# Substitutions in a minibinder for gluconokinase

The starting design is a 74-residue minibinder with four helices, modelled against gluconokinase from Hyphomicrobiales.

Target sequence: MTVAGSNRVCPSFILVMGVSGSGKTSVAHRLVARLDGVFIEADDFHPQSNIALMSAGKALDDDHRWPWLKAVAEAALKAAADHPGYVVIACSALKRIYRDRLRKMIGPMLIVHLNGPKQLIQERLSSRRAHFMPPTLLESQFATLEPLEDDEQGFEVSIDQPVEQIVESICAHLVDAGTV

Starting binder: NIMTKKELEEYLEKRIEEKAKEIGRNSNYALAWLRPGKEKVMNELYKEYKQLKTDEERDKLIEKEVLEVLGLDE

The two are predicted to dock like this:
């Protein structure tokens, strides 16, 4: 006889990953509203030195990323301790080793890769007035990007559709995985 | 009524801070990206702001900019 509730109560983590301009923040924000969850924006946890490098158009190396990823993981765990239910993390997480580092600290998570052609993302970024990303940084992100591997728990979603359709796709995956 | 460029700049930054708080973020990262090119951004935004005919159009322009800065634009 299955004891209801006692086998289901774990905070559920969703990592929304992708390059800059893929819509991570919009998707994660909408998803949190649908799931009544908690939103973690990884960019909020960069130390000032990282922010200074990126705003000067310089890419981070891994020594810059480890303290940042640790801070993101700690924030996600605190959110889970304070709020039963979903914690949705918007984080670029472009390399497998970054995703592995987060998983090791946080535990199991569903990874959603927001994916689309470089040109579409460049067009989105260039249409913005205030949040300019140099083309060299976007090219660096695509060069860095390691798609989800077969042994990772996650899936890709095309960004060439409205945010609501992306959110519906994610929610459909949650139902199929039995994480309602 | 129509704000001056300086008043619009201050209002935009206030709106960014308010919106970030609403969605559980802080504005530090977003404002850091704005800082290097702020004069150009404000000149372009203010030109468009002044050409609009209604307060509703101006409010929509400002909110569109807030969403773009915070990565909430579609």

Binder I23, on helix 1, rests against target H29. In the following loop, binder R25 lies against target F39 and E41 and forms a salt bridge with target D44, which also hydrogen-bonds to the backbone of binder N26. Helix 2 sets Y29 and W33 against the surface around target M54.

Helices 3 and 4 meet a target loop containing R128, R129 and A130, where binder E48 and E65 pair with the charge of R129. The binder's tail reaches target T25, S26, H29 and R30.

Every structure and every gain or loss in binding described here is computed, and none has been checked by measurement. Each step makes one substitution in the template, meaning the best design so far.

## Step 1: A32G

What happens when A32G removes a methyl group from binder helix 2?

Prediction: The substitution is predicted to be harmless. Alanine only grazes target I51 and S55, as does glycine, so the methyl probably contributes little. Binder L34 loses its contact with target A130 at no evident cost. The starting design remains the template.

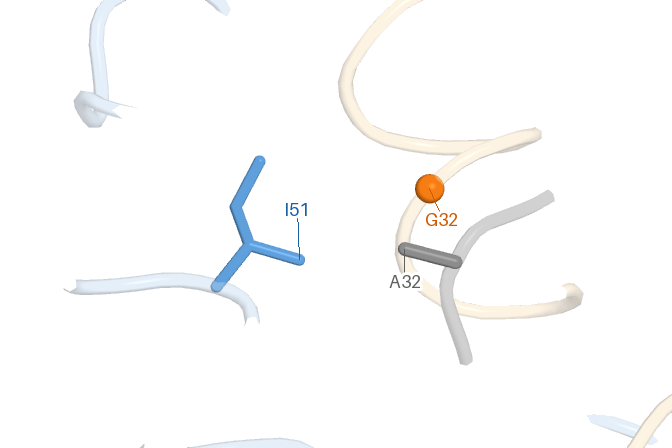
A32G beside target I51, with the old side chain in gray, the new one in orange and the target's residues in blue. Here and below, any dashes link polar atoms that lie close in one sampled model; the discussion ignores those that don't recur across predictions.

## Step 2: R25Y

How does the binder fare with R25Y, in the loop after helix 1?

Prediction: This change is predicted to be very harmful. Arginine lies against target F39, E41 and D44, forming a salt bridge with the last, while the tyrosine variant cannot be placed reliably. Losing a positive charge beside two acids is a plausible cause. R25 stays.

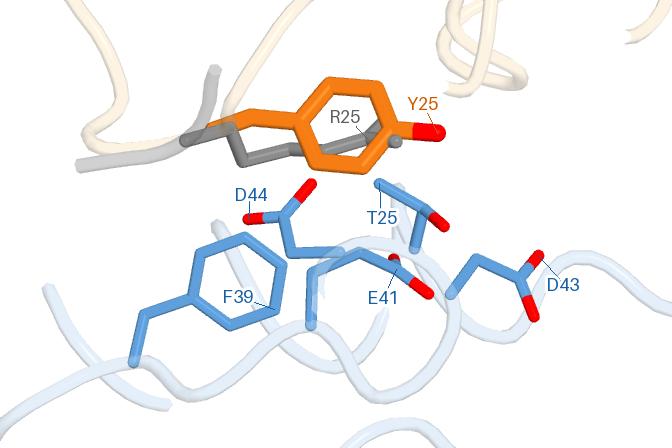
R25Y with target F39, E41, D43 and D44.

## Step 3: I23D

What does I23D do by putting an acid on binder helix 1?

Prediction: It is predicted to be neutral. Aspartate keeps isoleucine's contact with target H29 and adds a hydrogen bond to it. Elsewhere, binder W33 trades target H131 for F132 and L137, and binder R25 loses its salt bridge to target D44. Gains and losses may cancel, and the template keeps I23.

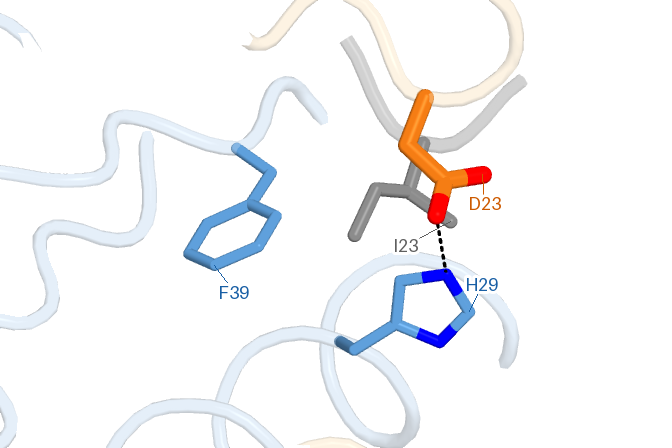
I23D with target H29 and F39.

## Step 4: E44R

E44R reverses a charge on binder helix 3. What follows?

Prediction: The reversal is predicted to be harmful and is set aside. The glutamate only brushes target R129, and the variant has no dependable placement. Repulsion between the new arginine and target R129 is one possible reason.

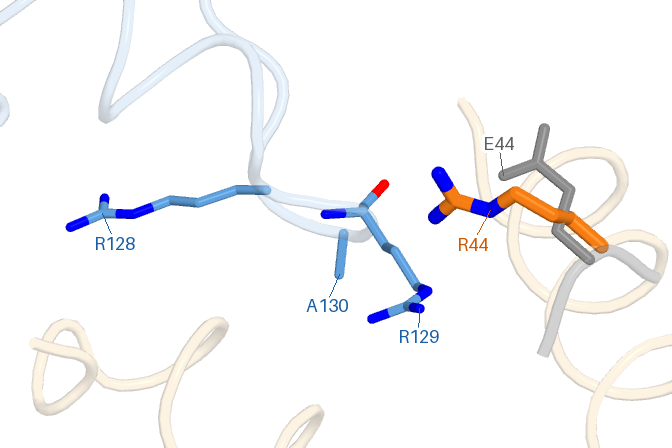
E44R with target R128, R129 and A130.

## Step 5: R25H

What is the effect of R25H in the binder's first loop?

Prediction: Histidine is predicted to be harmful. It touches target E41 and hydrogen-bonds to target D44, but lacks arginine's salt bridge and its contact with target F39. A shorter, mostly uncharged side chain seems to do only part of the job, so R25 is retained.

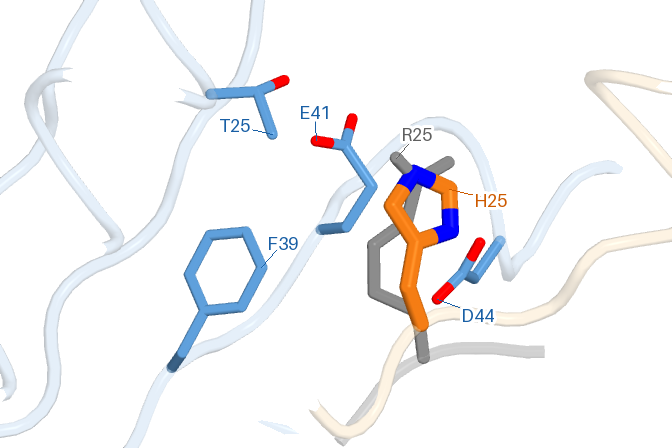
R25H with target T25, F39, E41 and D44.

## Step 6: L34F

How does L34F, which adds an aromatic ring to binder helix 2, compare with the template?

Prediction: The ring is predicted to be harmless. Leucine rests on target A130, whereas phenylalanine only skims target A130 and F132. The extra bulk apparently finds no snug fit, and it is not carried forward.

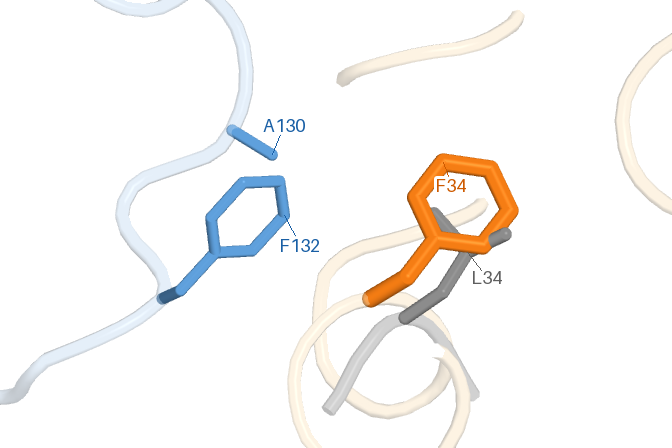
L34F with target A130 and F132.

## Step 7: V41T

V41T exchanges a methyl for a hydroxyl on binder helix 3. What is the result?

Prediction: The exchange is predicted to be helpful, and T41 enters the template. Both residues lie against target R129 and A130, so the contacts do not explain the gain. Threonine keeps valine's branched shape, and its polarity may better suit a place beside a charged loop.

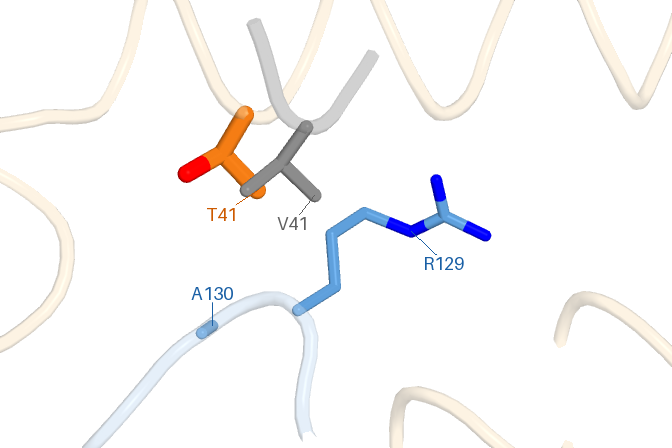
V41T with target R129 and A130.

## Step 8: E68D

What happens when E68D shortens an acid on binder helix 4?

Prediction: Shortening it is predicted to be harmful. Glutamate lies along target R128 and hydrogen-bonds to the backbone of target R129. Aspartate loses that bond and hardly meets R128, suggesting that reach matters even at equal charge. Also lost are binder P36's contact with target S55, binder L72's backbone hydrogen bond to target S26 and binder E74's salt bridge to target R30. E68 stays.

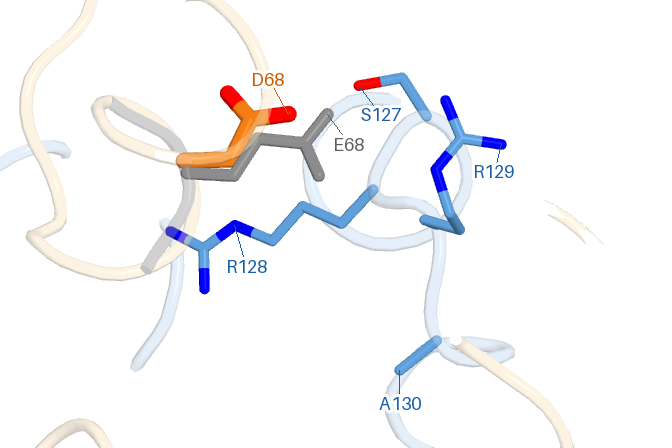
E68D with target S127, R128, R129 and A130.

## Step 9: W33M

W33M replaces a large ring system on binder helix 2 with a flexible chain. How does it fare?

Prediction: Methionine is predicted to be helpful and joins T41 in the template. Just before this step, tryptophan contacts target H131; methionine instead settles against target M54 and S55, while binder Y29 loses contact with target I51. A pliable nonpolar chain may fit this helical surface more easily than a rigid ring.

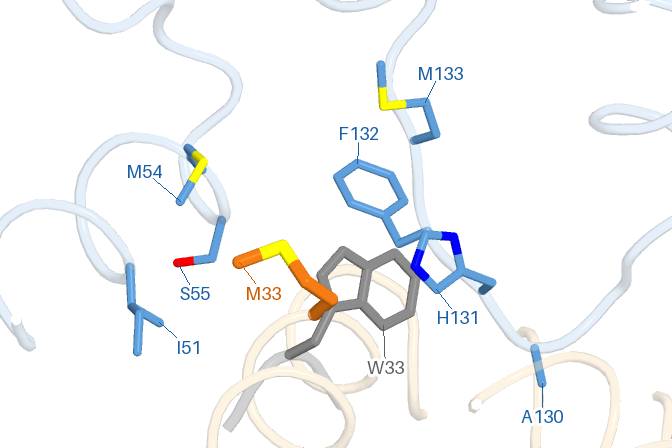
W33M with target I51, M54, S55, H131 and F132.

## Step 10: E68D

What does E68D do on binder helix 4 now that the template carries M33?

Prediction: Again it is predicted to be harmful, and E68 is kept. This time aspartate holds the contact with target R128, but the hydrogen bond to the backbone of target R129 still disappears. That shared loss points to glutamate's extra methylene as what brings the bond within reach.

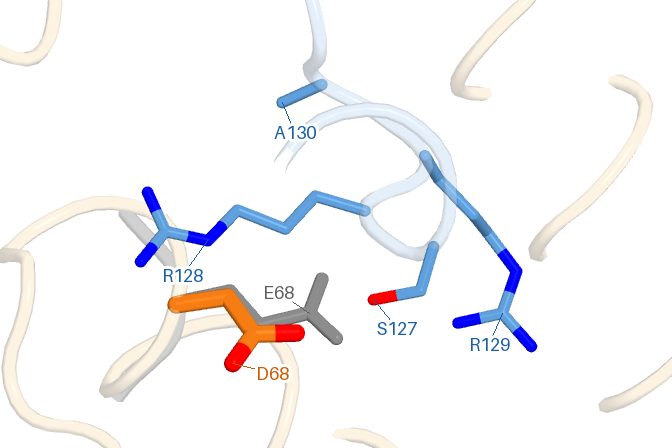
E68D beside target residues S127 to A130.

## Step 11: R25E

How does the design respond to R25E, a charge reversal in its first loop?

Prediction: The substitution is predicted to be severely harmful and is discarded. Arginine pairs with target D44 and touches target F39 and E41; with glutamate, no reliable binding arrangement emerges. An acid here would probably be repelled by both target acids.

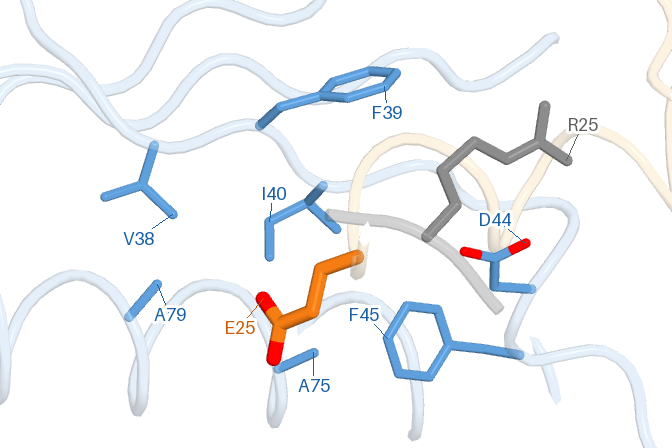
R25E laid onto the earlier design's pose, with target residues including F39, I40 and D44.

## Step 12: N26E

What comes of N26E, one position further along the binder loop?

Prediction: This is predicted to be very harmful, so N26 remains. Asparagine sits against target D44 and hydrogen-bonds to it through the backbone. The variant's position on the target is uncertain. Glutamate has the same backbone, so the likelier trouble is its longer, negative side chain near D44.

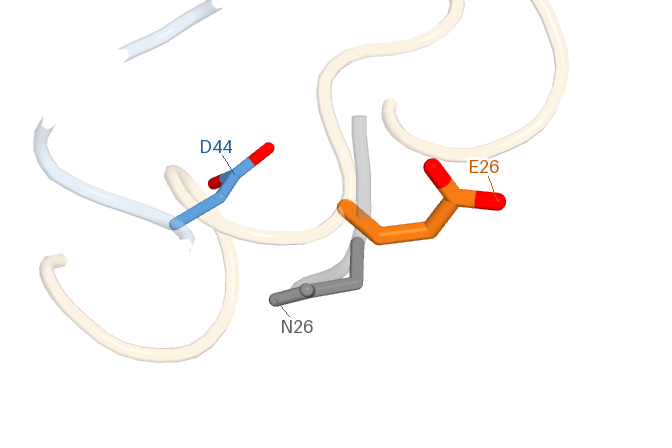
N26E laid onto the earlier design's pose, with target D44.

## Step 13: R25L

R25L puts a nonpolar side chain in the binder's first loop. What is the outcome?

Prediction: Leucine is predicted to be strongly harmful and is not adopted. The variant yields no trustworthy complex. Leucine could in principle cover target F39 as arginine does, but it offers target E41 and D44 no polar partner. All four replacements tried lack arginine's dependable positive charge, and histidine's hydrogen bond may explain its smaller penalty.

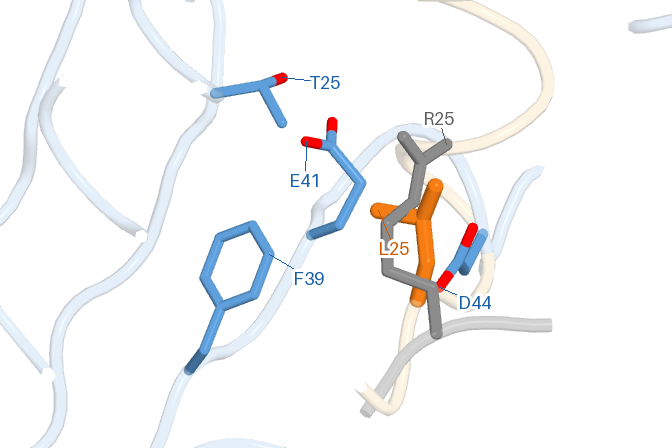
R25L laid onto the earlier design's pose, with target T25, F39, E41 and D44.

## Step 14: P36L

What does P36L do in the loop after binder helix 2?

Prediction: It is predicted to be harmful. Leucine keeps proline's contact with target S55 and adds target M54, while binder E44 gains contact with target R129. However, binder M33 leaves target S55, and the backbones of binder N26 and L72 lose their hydrogen bonds to target D44 and S26, respectively. Proline's rigidity may help align the wider interface, and P36 stays.

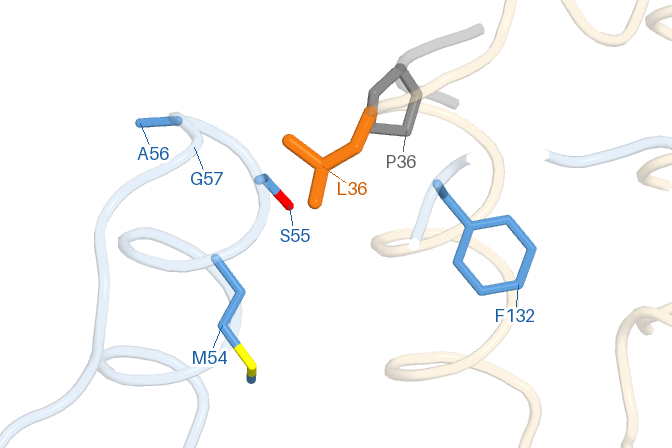
P36L with target M54, S55, A56, G57 and F132.

## Step 15: L72K

How does L72K, which adds a positive charge to the binder's tail, turn out?

Prediction: Lysine is predicted to be highly harmful, leaving the template unchanged. Leucine nestles against target T25 and H29, with its backbone hydrogen-bonded to target S26. The variant cannot be positioned with confidence, perhaps because a charged group is costly to bury where leucine fits.

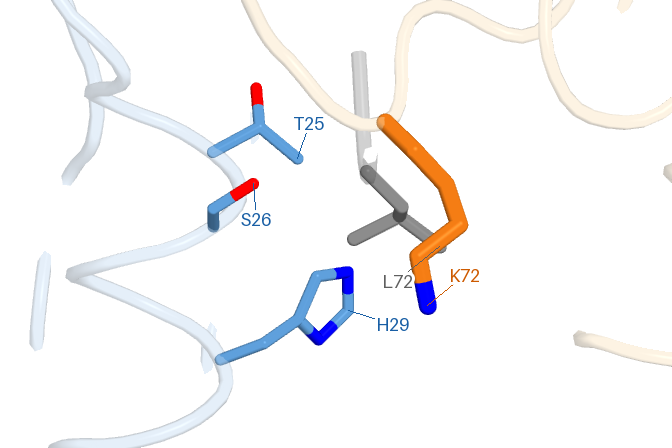
L72K with target T25, S26 and H29.

## Step 16: L70I

L70I moves a side-chain branch on binder helix 4. What effect does that have?

Prediction: The move is predicted to be harmful, and L70 is retained. Both residues make only glancing contact with target T25, so direct contacts do not explain the result. Binder L72 loses its backbone hydrogen bond to target S26, a possible sign that branching nearer the backbone shifts the helix end and tail.

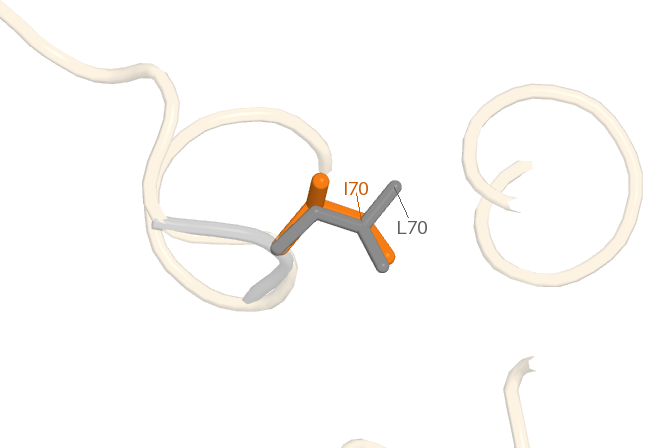
L70I, with no target residue close enough to be drawn.

## Step 17: Y29H

What happens when Y29H puts a smaller ring on binder helix 2?

Prediction: The smaller ring is predicted to be harmful. Like tyrosine, histidine meets target D43, H46 and M54. Yet binder R25 loses target F39, and binder M33 and P36 both lose target S55. Tyrosine's size may help seat these neighbours, and the template keeps it.

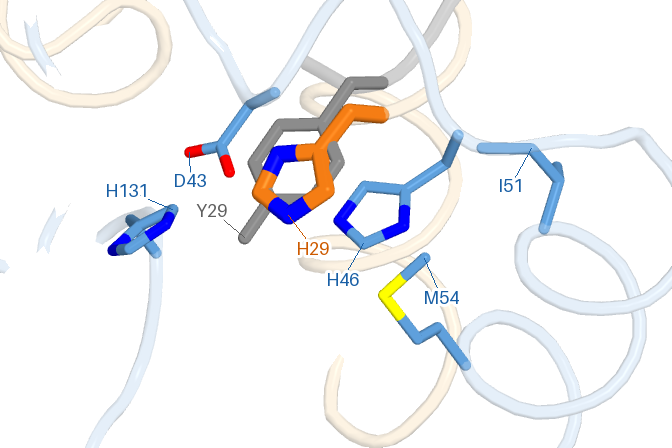
Y29H with target D43, H46, I51, M54 and H131.

## Step 18: A30V

How does the design fare when A30V enlarges a side chain on binder helix 2?

Prediction: Valine is predicted to be helpful and is carried forward. Alanine has no consistent target contact, whereas valine lightly touches target F132 and may fill some space beside its ring. So faint a contact is only a tentative explanation. The gain comes despite the loss of binder L72's backbone hydrogen bond to target S26, which suggests that this bond is dispensable.

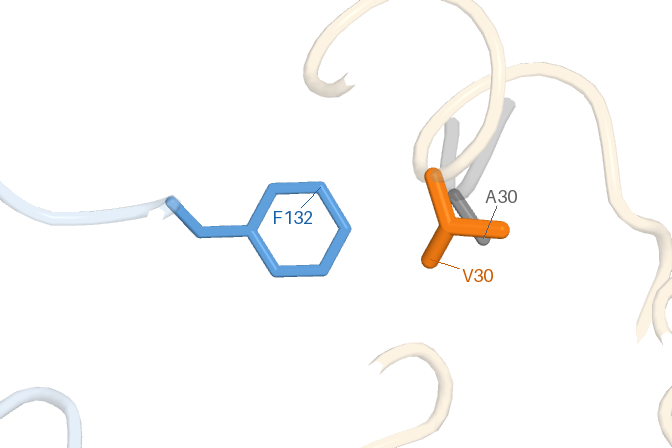
A30V with target F132.

## The resulting design

The best design combines V41T, W33M and A30V. It is predicted to be a far better binder than the starting design, and its interface is modelled with confidence.

Final binder: NIMTKKELEEYLEKRIEEKAKEIGRNSNYVLAMLRPGKEKTMNELYKEYKQLKTDEERDKLIEKEVLEVLGLDE

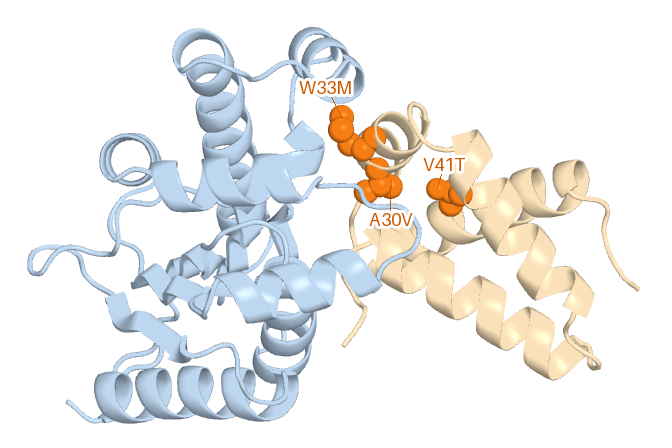
The whole final complex, with the target in pale blue, the binder in pale orange and the side chains that differ from the start as orange spheres.

## What this target wants from a binder

The predictions favor complementary charges at two sites. At target E41 and D44, they favor the long, positive binder R25 next to an uncharged N26. At target R128 and R129, the modelled interface uses binder acids E48, E65, E68 and D73. Of these, only E68 is varied, and glutamate's reach appears to matter. Nearby, threonine is preferred to valine at binder position 41.

Around target M54, S55 and F132, fit appears to count for more than bulk. The favored binder has tyrosine at 29, valine at 30, flexible methionine at 33 and proline at 36, with L34 and V69 also resting on target F132. In the tail, nonpolar L72 suits target T25 and H29. Binder positions 23, 32 and 34 each tolerate the one alternative tried.

The predictions weigh most heavily against tyrosine, leucine or glutamate at binder position 25, glutamate at 26 and lysine at 72. They also disfavor histidine at 25 or 29, leucine at 36, arginine at 44, and even the conservative substitutions E68D and L70I.